The target is a viral macro domain-containing protein.

Target sequence: MKTVQGNLIDMAERGEFDIIIHGANIHNTMGSGIAGEIRRRIPSMVEVDCMTVAGDIRKLGTFTLADTGFVSQTGNPDFYTVMGVNLYTQATIGQPGNNVDYDGLARGLYQLNLMFIDFDVQPKIGIPKIGAGLGGGDWTRIRAIIESIGFKDITYVEFTG

Starting minibinder sequence: MSEEMKKLLKAFSGYAETDEELELVPEIIQKLLEAFGSSEEELKDNYGQQAEAFIAFVLSYNR

Predicted starting complex, target first:
Amino acid sequence: MKTVQGNLIDMAERGEFDIIIHGANIHNTMGSGIAGEIRRRIPSMVEVDCMTVAGDIRKLGTFTLADTGFVSQTGNPDFYTVMGVNLYTQATIGQPGNNVDYDGLARGLYQLNLMFIDFDVQPKIGIPKIGAGLGGGDWTRIRAIIESIGFKDITYVEFTG
Amino acid sequence: MSEEMKKLLKAFSGYAETDEELELVPEIIQKLLEAFGSSEEELKDNYGQQAEAFIAFVLSYNR
């Protein structure tokens, strides 16, 4: 998995990705960190999140999809918006220790990749440090899970301020 | 073909620009039903915005 330094949402807004994925809690909140920036800058991702039942544990390992309104420039920029993915990986919010469901992370990403394979698409995917910041997850373990899924073009954007 | 599937095709086939793309729309809908664990009625009513995002993405990606 490639690592670059930057701001994921700025790069997506400039069209550097076809898809962005972040880890979301099941409570329909996007209060801080990258989730807070998504709430401010990509209202469609909040909208699809809020259509789900807050607190439903069955959301773990599922996702919601939104048209971000950004234009992809990785291939044919005249036709495409950047798709945003809320991946439900956290049943708890912001407590000490781990809030990440590692099995849910793997299940949701696996299902998403199957949908890409089924339609022969290989999107350029941008991700933050899913689950490891405010989620309290082990990034070494999370990274290994993400790499095991088999996405053809996935980039970790390490936030540098 | 069910009446609900006909409604889904009517709602989403407008994203297709060619006959080849139009043939993909039912296949994408079927995959979305599986991925969301959804009935045909629920897909339109509860997941329509998400379905539109994925359909538009898949169809346009290969242009």
């Amino acid at each position: 998995m490639k690592t670059v330094q930057g701001n994921l949402i700025d790069m997506a807004e400039r069209g550097e990705f076809d898809i962005i994925i972040h880890g979301a809690n099941i409570h329909n909140t996007m209060g801080s960190g990258i989730a807070g920036e998504i709430r401010r800058r990509i209202p469609s991702m909040v909208e699809v999140d809020c259509m789900t039942v807050a607190g439903d544990i069955r959301k773990l390992g599922t996702f919601t999809l939104a048209d971000t309104g950004f234009v992809s420039q990785t291939g044919n920029p005249d036709f495409y918006t950047v798709m945003g993915v809320n991946l439900y990986t956290q049943a708890t919010i912001g407590q000490p220790g781990n809030n990440v469901d590692y099995d849910g992370l793997a299940r949701g990403l696996y299902q998403l990749n199957l949908m890409f394979i089924d339609f022969d698409v290989q999107p350029k995917i941008g991700i933050p440090k899913i689950g490891a910041g405010l989620g309290g997850g082990d990034w070494t373990r999370i990274r290994a899970i993400i790499e095991s899924i088999g996405f053809k073009d996935i980039t970790y954007v390490e936030f540098t301020g | 073909m069910s009446e609900e599937m006909k409604k889904l095709l009517k709602a989403f086939s407008g994203y297709a620009e060619t006959d080849e793309e139009l043939e993909l729309v039912p296949e994408i809908i079927q995959k979305l039903l599986e991925a969301f664990g959804s009935s045909e009625e629920e897909l339109k009513d509860n997941y329509g915005q998400q379905a539109e995002a994925f359909i538009a993405f898949v169809l346009s990606y290969n242009r």

Every structure and every change in binding described here is computed, not measured.

Do the binder edits Q49I and Y61L leave predicted affinity intact?

Result: No, predicted affinity drops sharply, so the starting design remains the template, the best design so far and the one that receives the next edits. In the binder's third helix, Q49 hydrogen-bonds to target E47, while Y61 lies against target V121 and Q122 and hydrogen-bonds to the latter's backbone. Neither hydrocarbon replacement can form such bonds, and the variant cannot be placed reliably on the target.

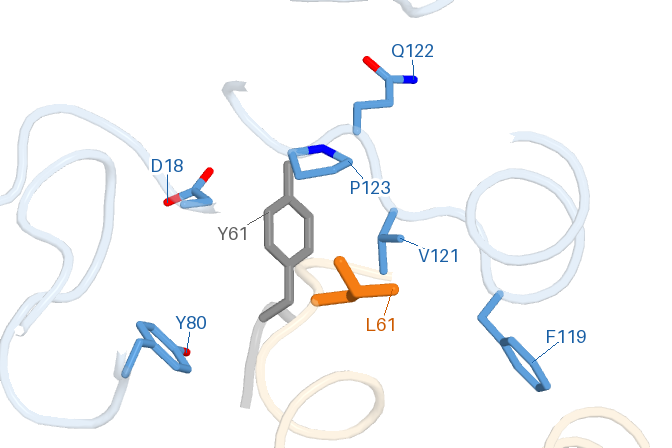
Y61L overlaid on the template's pose near target V121, Q122 and P123, with the old side chain gray, the new one orange and target residues blue. Throughout, dashed lines are the polar contacts of just the one model drawn; some don't hold up in repeat predictions, and the text doesn't count them.

How is predicted binding affected by N46M and Y61F?

Result: Very negatively, and no dependable complex emerges. Binder N46 only grazes target M51. Phenylalanine keeps the ring of binder Y61 but lacks its hydroxyl, so that polar tip may matter, although either edit could be responsible.

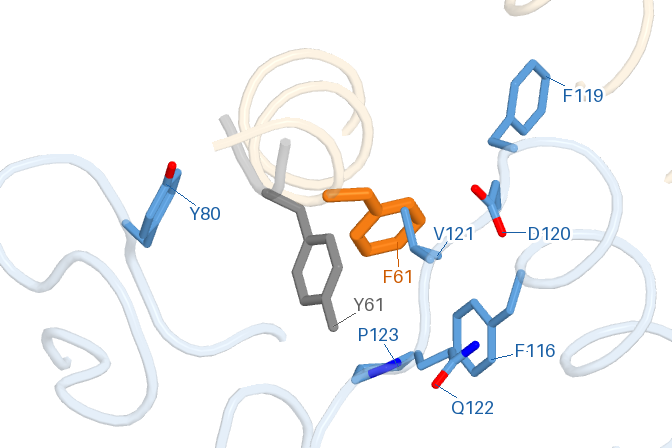
Y61F overlaid on the template's pose beside target Y80, V121 and Q122.

How should the variant with F54I and F57N rank against the template in modelled binding?

Result: Far below it, with no clear binding mode. Binder F54 rests on target L65, M83, M115 and F119, and binder F57 on target D18, I19, M83, V121 and P123. A smaller branched side chain and a polar amide probably cover this largely hydrophobic surface much less well than two rings.

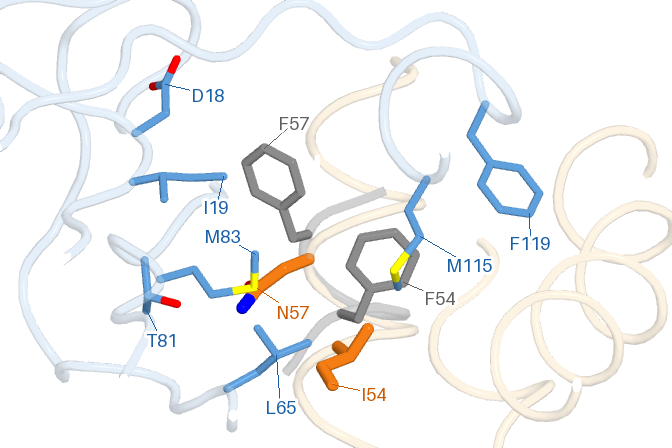
F54I and F57N overlaid on the template's pose among target I19, L65, M83 and F119.

Do A35I and Y61Q preserve the binder's affinity?

Result: Yes, predicted affinity is about the same, and the template stays unchanged. Binder I35 touches target M115, as the alanine does. Binder Q61 gives up the hydrogen bond to target Q122 but lies against Y80, V121 and P123, while binder S60 gains a bond to the backbone of target T81. The tyrosine thus seems replaceable by a polar residue, at least alongside A35I.

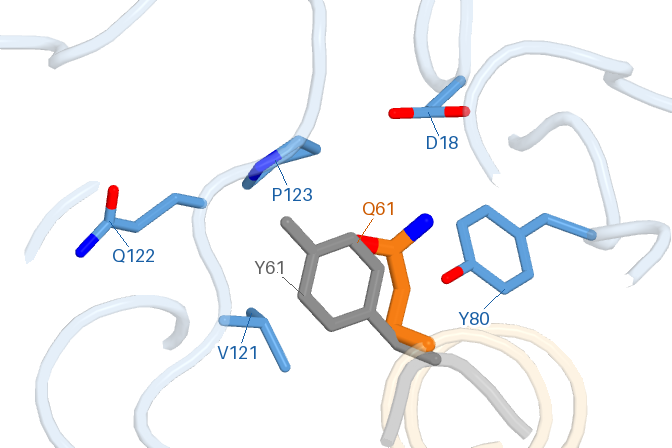
Y61Q beside target Y80, V121, Q122 and P123.

What do N46F and F57S do to binding?

Result: They greatly weaken it in the prediction, leaving the binder's placement uncertain. Serine is probably too small and polar to replace the ring of binder F57 against target I19, M83 and P123. The new bulk at binder position 46 may also contribute.

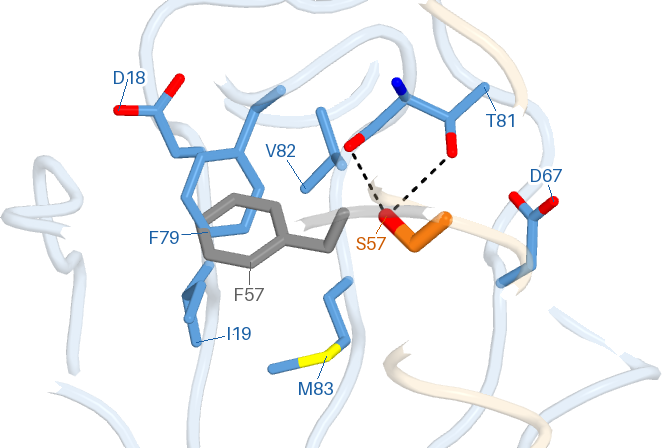
F57S near target D18, I19 and M83.

Where should the variant with A35K and F54Y rank relative to the template?

Result: Far below it in predicted binding, without a trustworthy pose. Binder A35 and F54 both touch target M115. The edits bring a charge and a hydroxyl to this nonpolar patch, and either could be costly to bury without a polar partner.

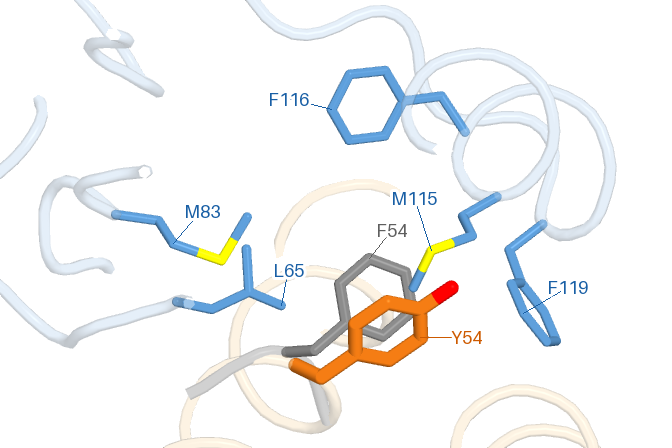
F54Y overlaid on the template's pose among target L65, M83, M115 and F119.

Is affinity unchanged by E27K and A56K?

Result: No, predicted affinity actually increases, and this variant becomes the template. Binder A56 has no consistent partner, whereas K56 reaches from the third helix to form a salt bridge with target D67. Binder position 27, in the second helix, only brushes target F119 before and after. The bridge is the likeliest explanation, though the charge reversal at 27 may also suit the acidic target residues flanking F119.

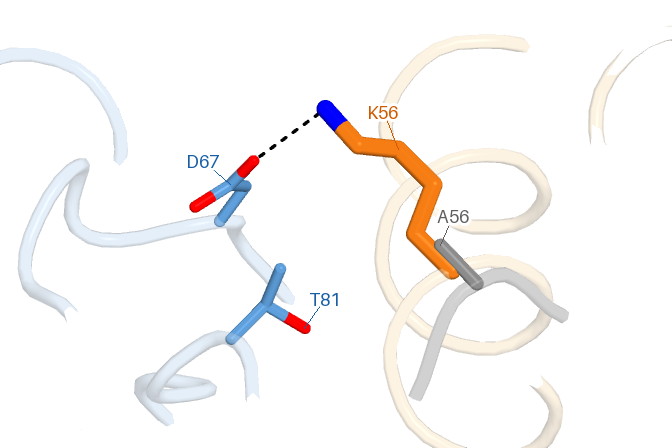
A56K with target D67 and T81.

How does predicted binding respond to Y61F and R63E?

Result: Very negatively, with no reliable pose. Binder Y61, which contacts target Y80 and V121 through P123, again loses its hydroxyl and presumably its bond to the target Q122 backbone. R63E also puts a negative charge on the binder's tail near target D78, where repulsion could add to the damage.

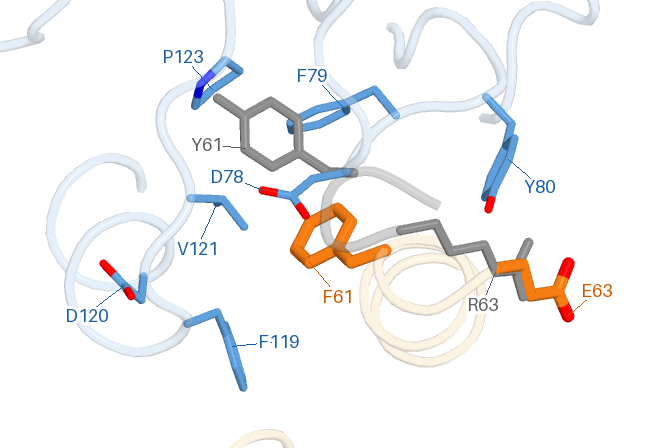
Y61F and R63E near target D78, Y80, V121 and P123.

How should the variant with K31R and K56E rank against the template?

Result: Far lower in computed binding, and its position on the target is unresolved. Binder K31 and K56 form salt bridges with target D118 and D67, respectively. Arginine keeps the positive charge, but glutamate faces an aspartate with like charge, making K56E the more plausible cause.

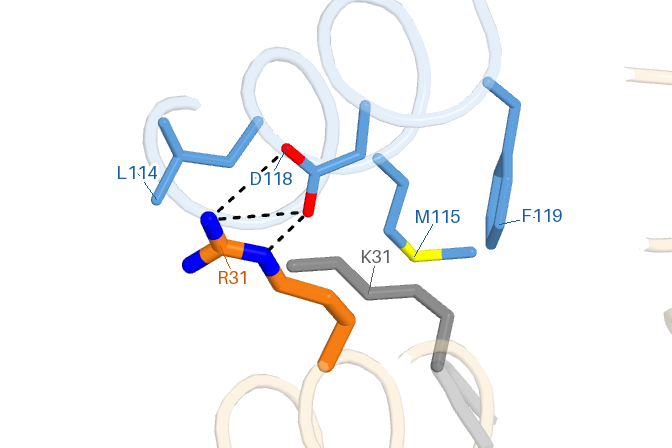
K31R beside target M115, D118 and F119.

Do K31M and Q49N leave affinity intact?

Result: No, predicted affinity drops. Binder M31 retains the lysine's packing against target M115, D118 and F119 but cannot form its salt bridge. Binder N49, one carbon shorter than glutamine, loses the hydrogen bond to target E47 and only skims V48 and M51. Packing alone apparently does not make up for these polar links.

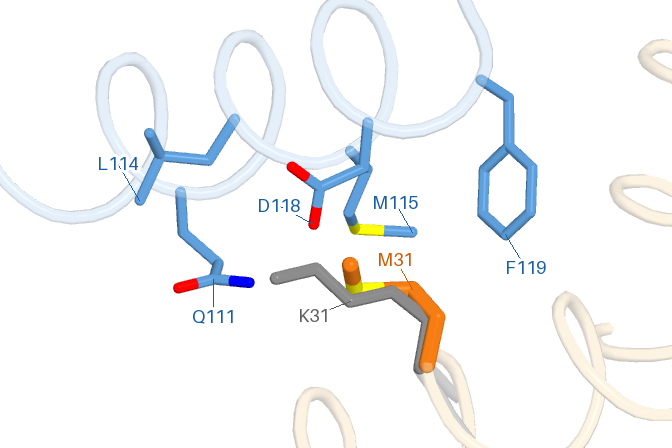
K31M with target L114, M115, D118 and F119.

How is binding affected by I28M and F57Y?

Result: It is predicted to suffer badly. Binder position 28 still meets target F119. Binder Y57 keeps target M83 but leaves I19 and P123, instead touching F79 and hydrogen-bonding to the T81 backbone, and the whole binder shifts. The hydroxyl may draw the ring out of its hydrophobic seat, so a new hydrogen bond need not be a gain.

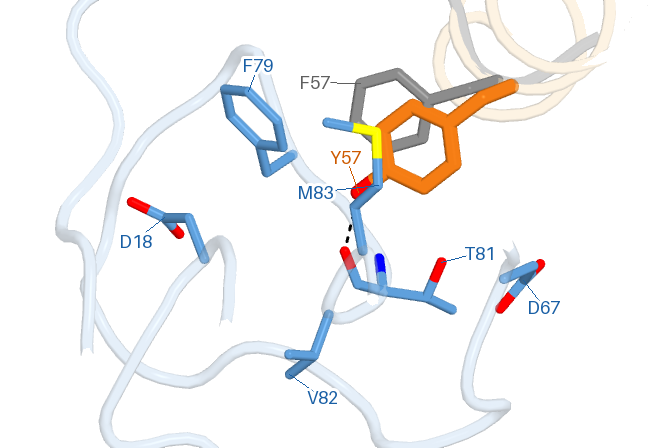
F57Y near target F79, T81 and M83, with the template overlaid on the variant's pose.

Where do Q49I and Y61L rank when made on the present template, which carries K27 and K56?

Result: Far below it in predicted binding. Binder I49 loses the bond to target E47, and binder L61 loses the bond to target Q122, touching only F79 and V121. The binder shifts, and its Q50, F54 and F57 part from target L65, M83 and P123, respectively. One or both original residues probably help hold the third helix in register.

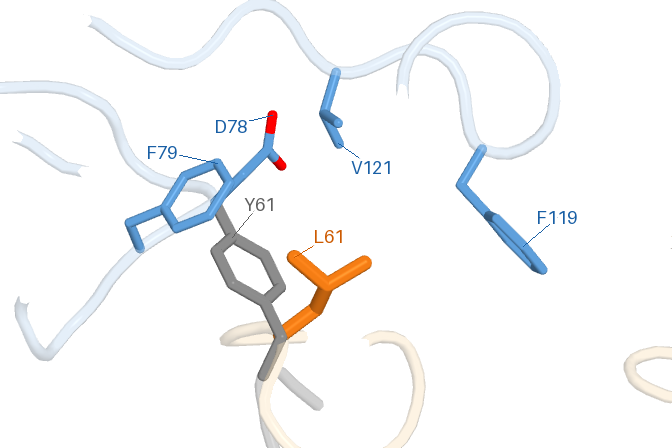
Y61L near target F79 and V121, with the template overlaid on the variant's pose.

Does affinity hold steady with L24F and K27R?

Result: No, computed affinity falls. Binder R27 lies more fully against target F119 than the lysine does and hydrogen-bonds to the D118 backbone. However, the contact of binder L24 with target F119 disappears with phenylalanine, a loss that may outweigh the arginine's new interactions.

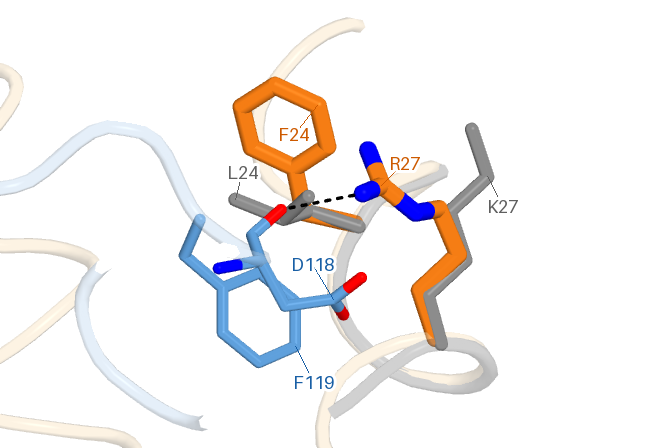
L24F and K27R beside target D118 and F119.

What is the effect of K31Q and F36Y on predicted binding?

Result: Strongly negative. Binder Q31 trades the salt bridge to target D118 for a hydrogen bond, and both it and binder A35 lose target M115. Binder Y36 leaves target L65 to lie against F63 and bond to its backbone. The new hydrogen bonds seem a poor exchange for a charge pair and hydrophobic packing.

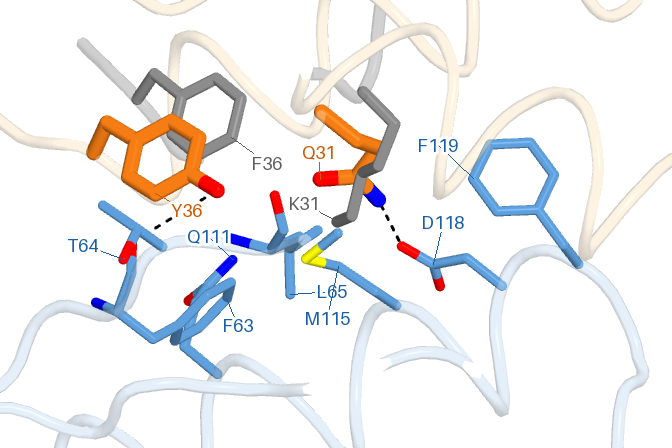
K31Q and F36Y with target F63, L65, M115 and D118.

How should the variant with M5K and K56A rank against the template?

Result: Far beneath it in modelled binding, with no convincing pose. Alanine removes the salt bridge to target D67. Yet the starting binder docks with A56, so M5K may share the blame. Binder M5, in the first helix, has no steady contact with the target, and a lysine there might disturb the binder's own fold.

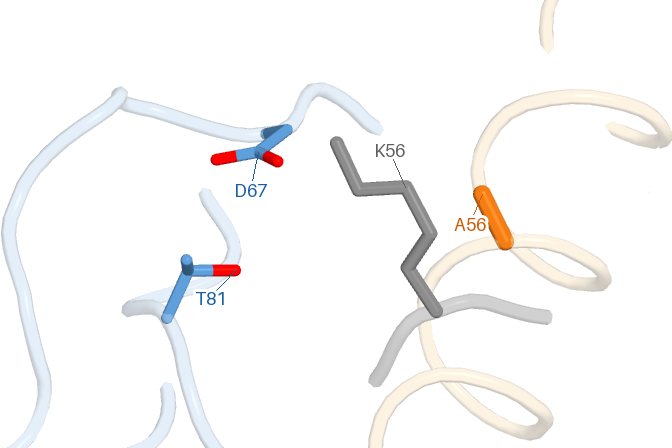
K56A near target D67 and T81.

Do Q50L and F57K leave the binder's affinity intact?

Result: No, predicted affinity drops steeply, and no well-defined complex forms. Binder Q50 touches target V48, T64 and L65 and makes a hydrogen bond to the L65 backbone that a leucine side chain cannot. F57K puts a charge where a ring meets target I19, M83 and P123. Both changes are plausible liabilities.

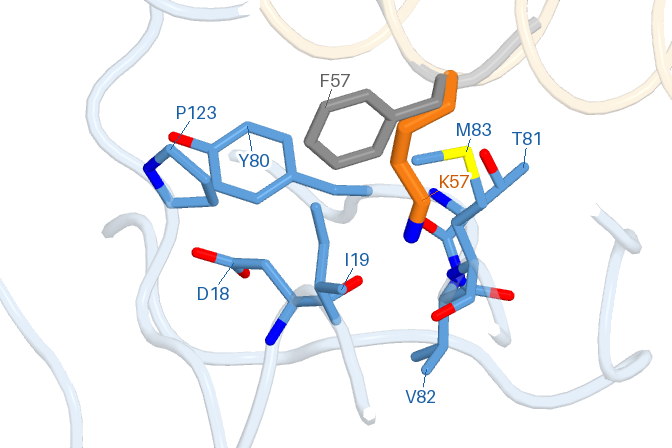
F57K overlaid on the template's pose among target D18, I19, M83 and P123.

How is computed binding affected by T18S and N46K?

Result: Very negatively, and the pose becomes uncertain. The contacts do not explain this, since binder T18 sits in a loop with no regular target partner and binder N46 hardly reaches target M51. Every variant that replaces N46 fares badly, though each has a second edit.

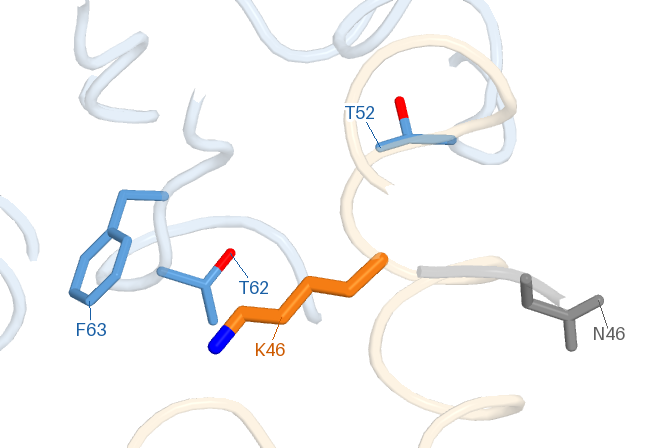
N46K overlaid on the template's pose near target T52, T62 and F63.

Where does the variant with A35K and R63Y stand against the template?

Result: Far below it in predicted binding. Binder K35 keeps target M115, adds F63 and hydrogen-bonds to Q111, while binder position 63 swaps a glancing contact with target D78 for one with N76. These contacts offer no clear cause. Partly burying the lysine or removing the tail's arginine charge could be costly.

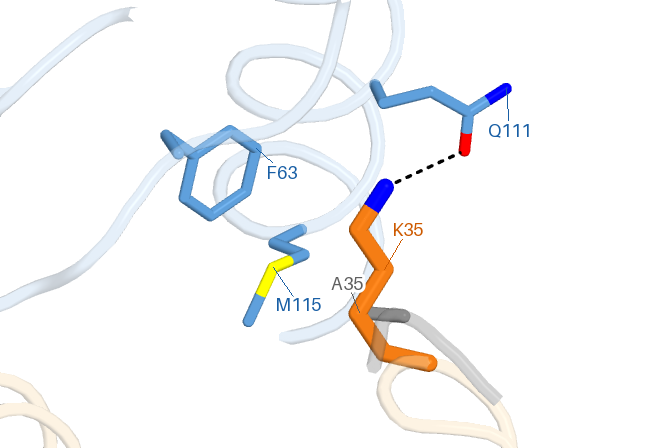
A35K beside target F63, Q111 and M115.

Do I28A and S60K leave affinity as it is?

Result: No, predicted affinity rises, and both edits join the template. Binder A28 still touches target F119. Binder K60 gives up the serine's bond to the target T81 backbone and lies along F79 and Y80. Elsewhere, binder K31 gains a bond to the target L114 backbone, binder L32 meets target M115, and binder F57 meets target Y80, although binder F54 loses target M83. Lysine's long chain may suit the aromatic pair, and the smaller alanine may let the second helix settle closer, but neither edit is tested alone.

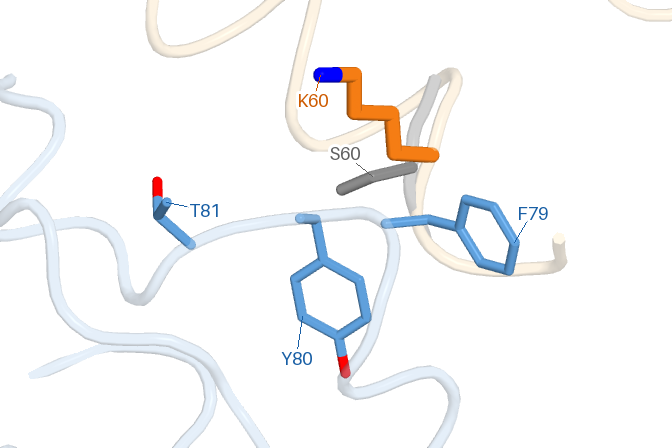
S60K with target F79, Y80 and T81.

This last template is the best design overall. It carries E27K, I28A, A56K and S60K and is predicted to bind far better than the starting design.

Final sequence: MSEEMKKLLKAFSGYAETDEELELVPKAIQKLLEAFGSSEEELKDNYGQQAEAFIKFVLKYNR

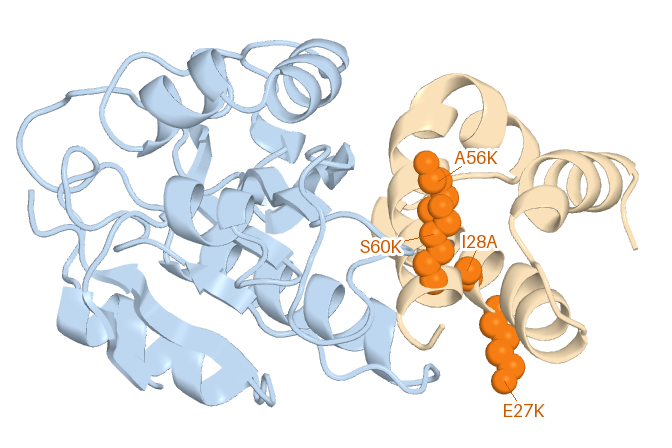
The final complex, with the target pale blue, the binder pale orange and the side chains that differ from the start shown as orange spheres.

The predictions favor a binder whose second and third helices present a hydrophobic center. Phenylalanines at binder positions 54 and 57 cover target M115, F116 and F119 on one side and I19, M83 and P123 on the other. Binder L24, A28, L32, A35, F36 and V58 supply the nonpolar packing around them.

At the rim, the predictions favor lysines at binder positions 31 and 56 to pair with target D118 and D67, and the best design also lays K27 against target F119 and K60 along target F79 and Y80. Glutamines at binder positions 49 and 50 provide hydrogen bonds to target E47 and the L65 backbone. Binder position 61 appears to need a side chain that both packs and has a polar tip, such as tyrosine or possibly glutamine.

Because the edits come in pairs, the warnings about single positions are inferences. The predictions argue against shrinking or adding polarity to binder F54 and F57, putting a purely hydrophobic residue at 61 or a lysine at 35, replacing N46 or Q49, and giving up either salt bridge. They also discourage trading established hydrophobic packing for an extra hydrogen bond.